# Side-chain replacements in an antibody Fv against UPF0235 protein GYA66_12135

The target was UPF0235 protein GYA66_12135 from Hyphomicrobiales.

Target sequence: MAPLRTTPKGLFLDVKATPKAARAEVAGIRNGALLVKVTAAPEKGKANAAVAALLAKEMGIPKSAFELVTGDTDRNKSFRLVSHAEAVQSWLEGLRGRLHQE

Starting Fv, numbered sequentially along each chain: VH: QVQLVQSGAEVKKPGASVKVSCKASGYNFTVSAINWVRQAPGQGLEWMGNIYPDDGDTNYNEKFKNRVTMTRDTSTSTVYMELSSLRSEDTAVYYCARRLAGLLLYWGQGTLVTVSS VL: DIVMTQSPDSLAVSLGERATINCKSSQSLLDSDFDINLLTWYQQKPGQPPKLLIYWASERISGVPDRFSGSGSGTDFTLTISSLQAEDVAVYYCQNYLTEARTFGGGTKVEIK

Modelled complex:
């Protein structure tokens, strides 16, 4: 189920992030990615930490559930779900169920 | 699941203030902005402002900026909208709505405020 | 603030016929970062809060019948009801959310002719 992707190395959450937004927020799901705005500057590490913090807060799980795998300096990021995968999946199903059902 | 329950209808005189509450349940109260939208009888929808429950930050429609105050109480998962110096044209149904993914997806039932002498 | 202008103010349409509602914004609603138009359509029936129908100008919210469709980009948007049903009698609003201010169009009342 996009934006979750099953790989040999585990479950990956694909994210497209926009830095320097006025407020941190989830903006939807499009083209197989979770769209995320963060307030942090685009400097390396700051935006990545802000994305993980936002998602953890939104889903009610620890920030450590998300391990950045790709996209350290790219808007297109992938996080491996090292824990709480069922909570992330349930949260995504809830969001998709409100926005669009196919 | 997600529910926004507003306080009951109020009747006020011109010059008074009103404070409408909106109690949220079924989600993490601090993650989503709450917006306030009003609708006068027979009229369209008018955005009044929003509040971010985590830090209490607000954005107000310029029309109401000097008369509206939005606050929250995280211990009760409740936001408040207070409108002062009431006039007859402030007679309206006042709605709270939760923002999710930028969208106003969940709405309270509305609170009728009537301003008459 | 972004001004949203709807037309017409009201329209009467026979059951099963097409209803078309137009919405213009005073500036582009295109979010170039995500390539989406930050425009929503709401339906409101008497005594009820508004119900979100369409987001991103053209994407239906879950449970919305496919007779409702949205189109347009930038500043010009259209809501179409392809075959009007009795339960579609309502007031329809467009709304931008490009900025914090969620400004609405003036509404279009749809009635059965």

All structures and binding effects described here were computed rather than measured.

## Light R102Y

According to the prediction, light R102Y left the binder about as good at holding the target as before. Neither arginine nor tyrosine at this CDR-L3 position made a steady target contact, which probably explains why trading a positive charge for an aromatic ring mattered so little. The starting design remained the baseline.

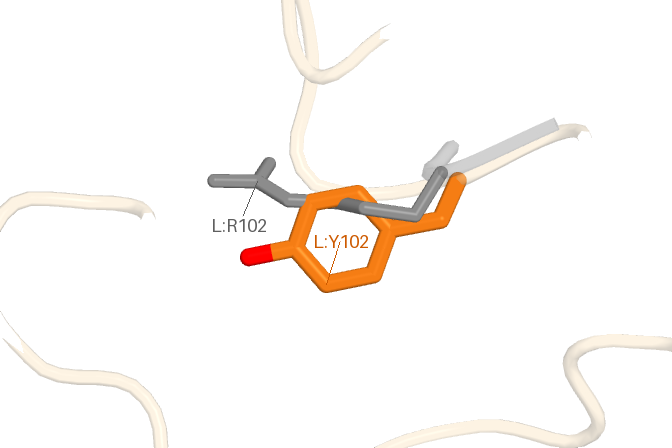
Light R102Y, with the old side chain in gray and the new in orange; target residues, blue in these close-ups, are too distant to appear here. Throughout, dashed lines are the polar contacts of just the one model drawn; the text follows the consensus of the predictions, so the two can differ.

## Heavy V31I

Heavy V31I appeared to have almost no effect on predicted binding. In CDR-H1, isoleucine rested against target Lys57 and Glu58 just as valine had, so its extra carbon found no new partner. Hydrogen bonds from the backbones of heavy Leu105 and light Ser62 to target Arg98 were lost without evident cost. The replacement was not kept.

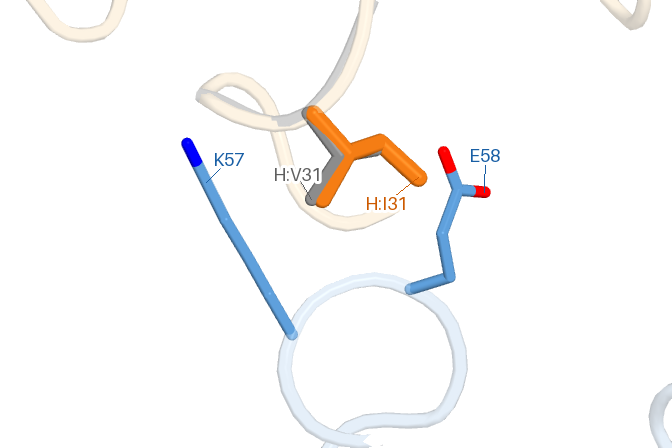
Heavy V31I beside target Lys57 and Glu58.

## Heavy N28W and light D35E/I61W/S62L

In silico, heavy N28W with light D35E/I61W/S62L sharply lowered the expected affinity. In the baseline, heavy Asn28 had hydrogen-bonded to the backbone of target Lys57, and the backbone of light Asp35 to target Arg30. In CDR-L2, light Ile61 had leaned on target Leu99, while light Ser62 bonded to the backbone of target Gly97 and Arg98.

The mutant could not be placed reliably on the target and was dropped. Adding two tryptophans while removing two hydrogen-bonding side chains may have spoiled the fit, but no single replacement could be blamed.

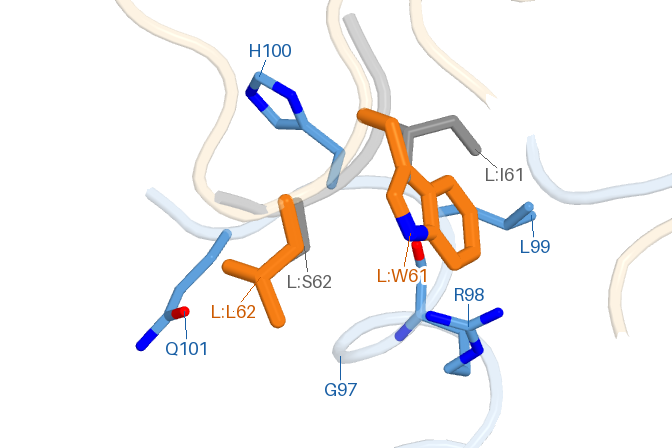
Light S62L and I61W, laid onto the baseline pose, near target Gly97, Arg98, Leu99, His100 and Gln101.

## Heavy A101V

The computed effect of heavy A101V was favorable for binding. Alanine at this CDR-H3 position had packed only against target Ala27, whereas valine also reached Val26 and Gly28 on the same strand and Leu95 on a helix. Its two extra methyl groups plausibly filled a largely nonpolar space between these elements. Although light Ile61 lost its packing with target Leu99, the mutant became the baseline.

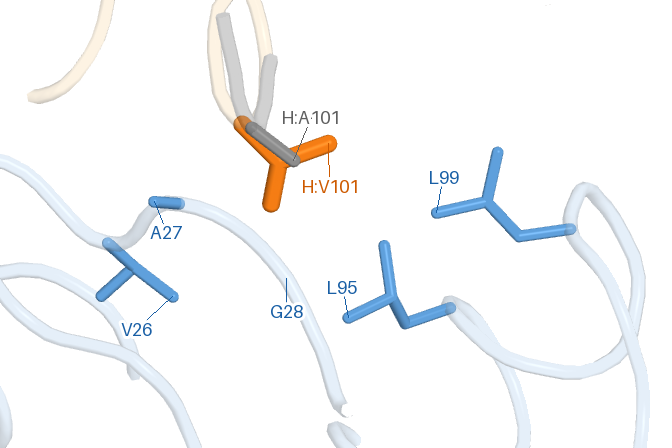
Heavy A101V among target Val26, Ala27, Gly28, Leu95 and Leu99.

## Light E100D

The prediction was that light E100D made the binder better at holding the target. The CDR-L3 glutamate had only grazed target Arg23, and the shorter aspartate, with the same charge, had no steady partner. Light Ser62 gained packing against target His100 elsewhere, but the local contacts did not explain the improvement. The replacement joined heavy A101V in the baseline.

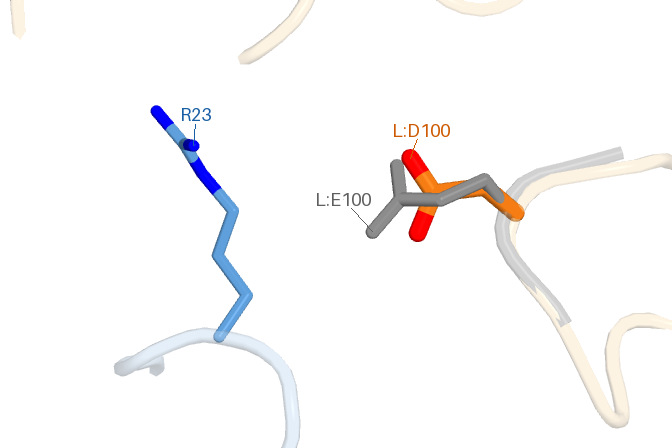
Light E100D near target Arg23.

## Heavy Y52F and light D33N/F34L/D35T

Heavy Y52F with light D33N/F34L/D35T appeared to impair modelled binding severely. Heavy Phe52 still lay against target Arg23, and light Thr35 kept the backbone hydrogen bond to target Arg30. Light Asn33, however, exchanged the aspartate's salt bridge with target Arg75 for hydrogen bonds to Thr18 and Arg75. Light Leu34 gained a backbone bond to target Arg30 but packed only against Leu35, whereas phenylalanine had also covered Lys16, Ala27 and Lys37.

Losing both a charge pair and a broad aromatic surface from CDR-L1 was a likely cause, though the effects were not separated. The baseline stood.

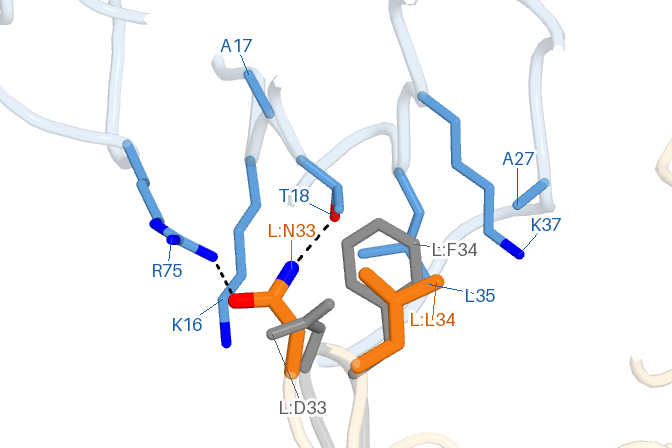
Light F34L and D33N with target Lys16, Thr18, Ala27, Leu35, Lys37 and Arg75.

## Heavy V31L/G102Y/L103F/Y106F

In silico, heavy V31L/G102Y/L103F/Y106F greatly reduced the expected affinity. Heavy Val31 had rested on target Lys57 and Glu58. The three CDR-H3 residues had made only glancing contacts: Gly102 with target Glu25 and Val26, Leu103 with target Leu99, and Tyr106 with target Arg98. No dependable pose emerged, so the new contacts were unknown. Two added rings may have crowded or reshaped the loop, especially where one replaced a flexible glycine. None of the replacements was kept.

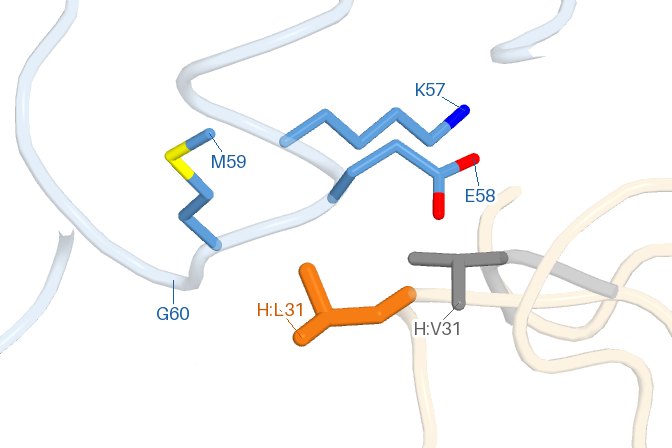
Heavy V31L beside target Lys57, Glu58, Met59 and Gly60.

## Heavy L103Y

The predicted effect of heavy L103Y alone was strongly unfavorable for binding. Leucine had merely brushed target Leu99, yet with tyrosine the Fv had no convincing placement. So slight a contact could hardly account for the loss, suggesting that the leucine helped to shape CDR-H3 or sat where a ring would not fit. The baseline retained it.

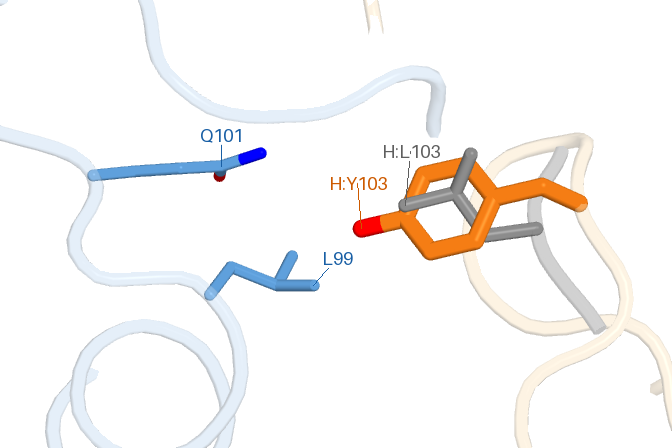
Heavy L103Y near target Leu99 and Gln101.

## Light D33Y

According to the prediction, light D33Y made the binder much worse at holding the target. Aspartate had formed a salt bridge with target Arg75, packed against Thr18 and bonded through its backbone to Lys16. Tyrosine lay against target Thr18 and Pro19 and made a backbone hydrogen bond to Arg75, while neighboring light Phe34 lost target Ala27. The added surface apparently could not make up for the charge pair and the loop's original seating. The mutant was set aside.

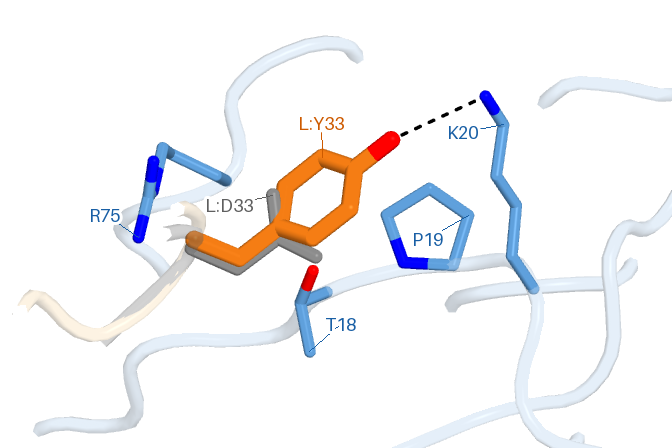
Light D33Y with target Thr18, Pro19, Lys20 and Arg75.

## Heavy D54N

Heavy D54N appeared to leave computed binding essentially unchanged. The CDR-H2 aspartate had formed salt bridges with target Arg23 and Lys57, whereas asparagine only skimmed target Ala56, Lys57 and Gly60.

Rearrangement nearby may have compensated. Heavy Asp55 took up a salt bridge with target Lys57, and heavy Tyr52 moved from target Arg23 to Lys57. Heavy Val31 lost its packing, but heavy Ser32 gained a backbone-to-backbone bond with target Glu58. The replacement was not carried forward.

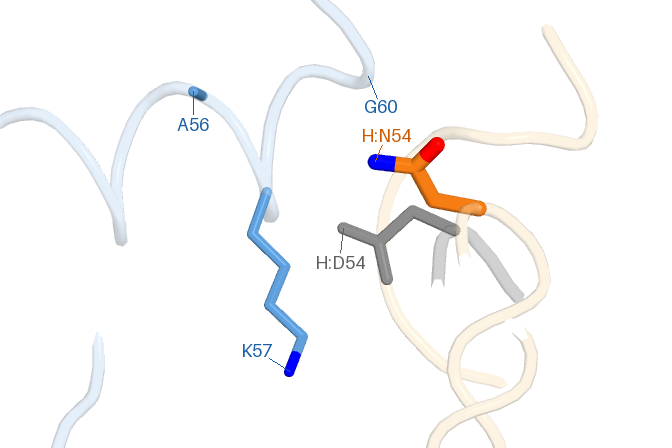
Heavy D54N near target Ala56, Lys57 and Gly60, with the old binder laid onto the new pose.

## Heavy V101A/L105W and light D33E/F34W

In silico, heavy V101A/L105W with light D33E/F34W caused a large fall in expected affinity. It removed the heavy Val101 side chain that spanned the target's strand and helix, and enlarged heavy Leu105 beside target Arg98. It also lengthened the light-chain acid paired with target Arg75 and widened the ring covering target Lys16, Ala27, Leu35 and Lys37. With four contact positions altered and no trustworthy pose, the loss could not be apportioned. The baseline was unchanged.

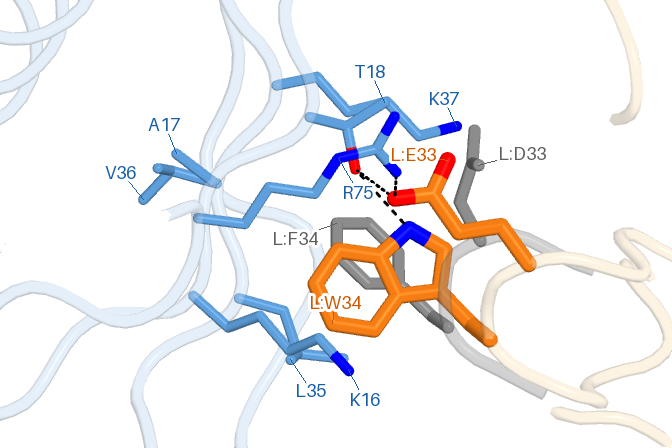
Light F34W and D33E with target Lys16, Thr18, Leu35, Val36, Lys37 and Arg75.

## Heavy L105R

The modelled effect of heavy L105R was highly unfavorable for binding. This CDR-H3 leucine had packed against target Arg98 and hydrogen-bonded to it through its own backbone. Arginine bonded to that residue's backbone but lost the packing, and bringing two positive charges together probably added a penalty. New contacts from heavy Leu100 to target Arg98 and light Asp33 to target Thr18 did not rescue the mutant, so leucine stayed.

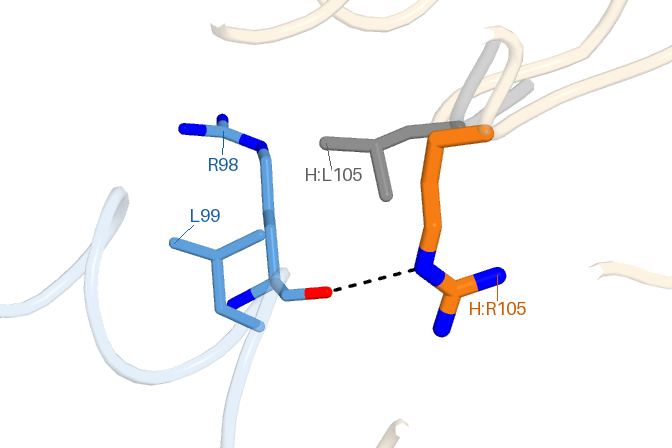
Heavy L105R beside target Arg98 and Leu99.

## Heavy V101A

The reversion heavy V101A was predicted to make the binder worse at holding the target. In this baseline, valine packed against target Val26, Ala27, Gly28, Leu95 and Leu99, while alanine scarcely reached the first four. Heavy Leu100 picked up target Leu95 and light Val64 bonded to target Gln101, but light Ser62 lost target His100. The result supported the idea that valine usefully filled this space, and it was retained.

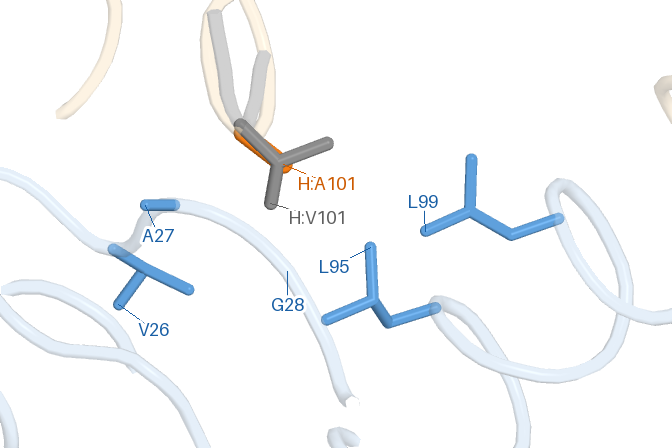
Heavy V101A among target Val26, Ala27, Gly28, Leu95 and Leu99.

## Light I61D

Light I61D appeared to weaken predicted binding greatly. Isoleucine had lain at the fringe of target Arg98, Leu99 and His100, and aspartate made a new salt bridge with Arg98. Despite some other gains, heavy Asp54 and Asp55 both lost their salt bridges with target Arg23, and light Asp33 lost its packing against target Thr18. The new charge may have shifted the whole Fv at the expense of distant contacts. It was not adopted.

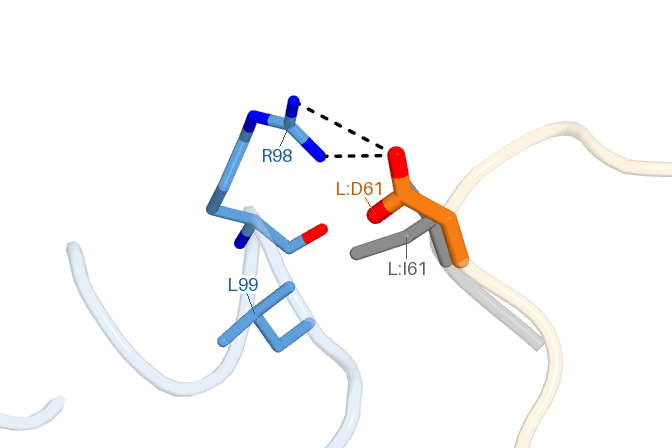
Light I61D beside target Arg98 and Leu99.

## Light I36Y

In silico, light I36Y lowered the expected affinity steeply. Tyrosine kept this CDR-L1 position's packing against target Arg30 and added Leu35, and a few contacts formed elsewhere. However, heavy Asp54 and Asp55 again lost their salt bridges with target Arg23, and light Asp33 traded its backbone bond to target Lys16 for one to Arg75. Accommodating the ring may have displaced the binder. Isoleucine remained in the baseline.

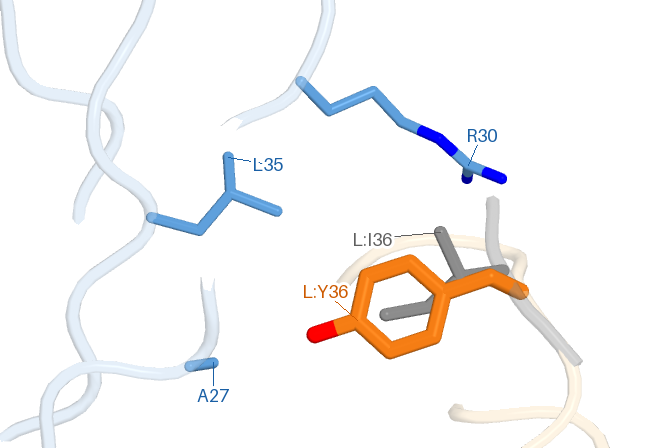
Light I36Y with target Ala27, Arg30 and Leu35.

## Heavy V31I/D54Y and light I61V/A101V

The computed effect of heavy V31I/D54Y with light I61V/A101V was favorable for binding, and the mutant became the baseline. Heavy Tyr54 gave up the aspartate's salt bridges to lie across target Ala56, Lys57, Gly60 and Ile61, hydrogen-bonding to the backbone of the last. Heavy Ile31 packed against target Met59 and Trp91, where valine had met Lys57 and Glu58. Heavy Ser32 gained hydrogen bonds with target Lys57 and Glu58, while heavy Tyr52, Asp55 and Asp57 all left target Arg23.

Light Val61, like isoleucine, made only marginal contact, and light position 101 had no steady partner before or after. The contacts therefore suggested a better fit of CDR-H1 and CDR-H2 at the end of the target helix. No single replacement could be credited, and heavy V31I alone had been neutral in the starting design.

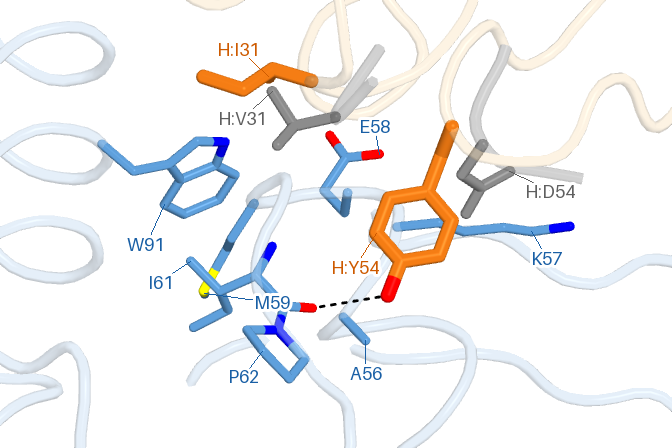
Heavy D54Y and V31I with target Ala56, Lys57, Glu58, Met59, Ile61 and Trp91, with the old binder laid onto the new pose.

## The accumulated replacements

The best design carried heavy V31I/D54Y/A101V and light I61V/E100D/A101V. It was predicted to bind far better than the starting Fv, and its interface was modelled with confidence.

Final Fv: VH: QVQLVQSGAEVKKPGASVKVSCKASGYNFTISAINWVRQAPGQGLEWMGNIYPYDGDTNYNEKFKNRVTMTRDTSTSTVYMELSSLRSEDTAVYYCARRLVGLLLYWGQGTLVTVSS VL: DIVMTQSPDSLAVSLGERATINCKSSQSLLDSDFDINLLTWYQQKPGQPPKLLIYWASERVSGVPDRFSGSGSGTDFTLTISSLQAEDVAVYYCQNYLTDVRTFGGGTKVEIK

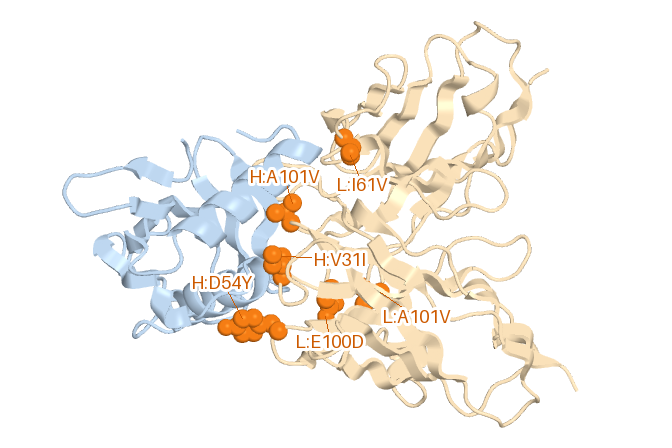
The whole final complex, with the target in pale blue, the binder in pale orange and the side chains that differ from the start as orange spheres.

## What the target wanted from a binder

In CDR-H3, the predictions favored moderately sized aliphatic side chains. Valine at heavy 101 had the clearest support and ended against target Gly28, Trp91 and Leu95, while leucines at heavy 103 and 105 together covered target Arg98 and Leu99. In CDR-L1, they favored aspartate at light 33 facing target Arg75, isoleucine at light 36 against target Arg30, and probably phenylalanine at light 34, which was changed only in combination.

Around target Ala56 to Ile61, the favored combination included tyrosine at heavy 54 and isoleucine at heavy 31, with heavy Asp55 and Asp57 pairing with target Lys57. Heavy Arg99 and light Arg102 both paired with target Glu25 in the final model, so the early tolerance at light 102 may no longer hold.

The predictions argued against tyrosine at heavy 103 or at light 33 or 36, arginine at heavy 105, and aspartate at light 61. They favored added bulk only where there seemed to be room for it, and a new local contact was no gain when the rest of the interface fitted less well.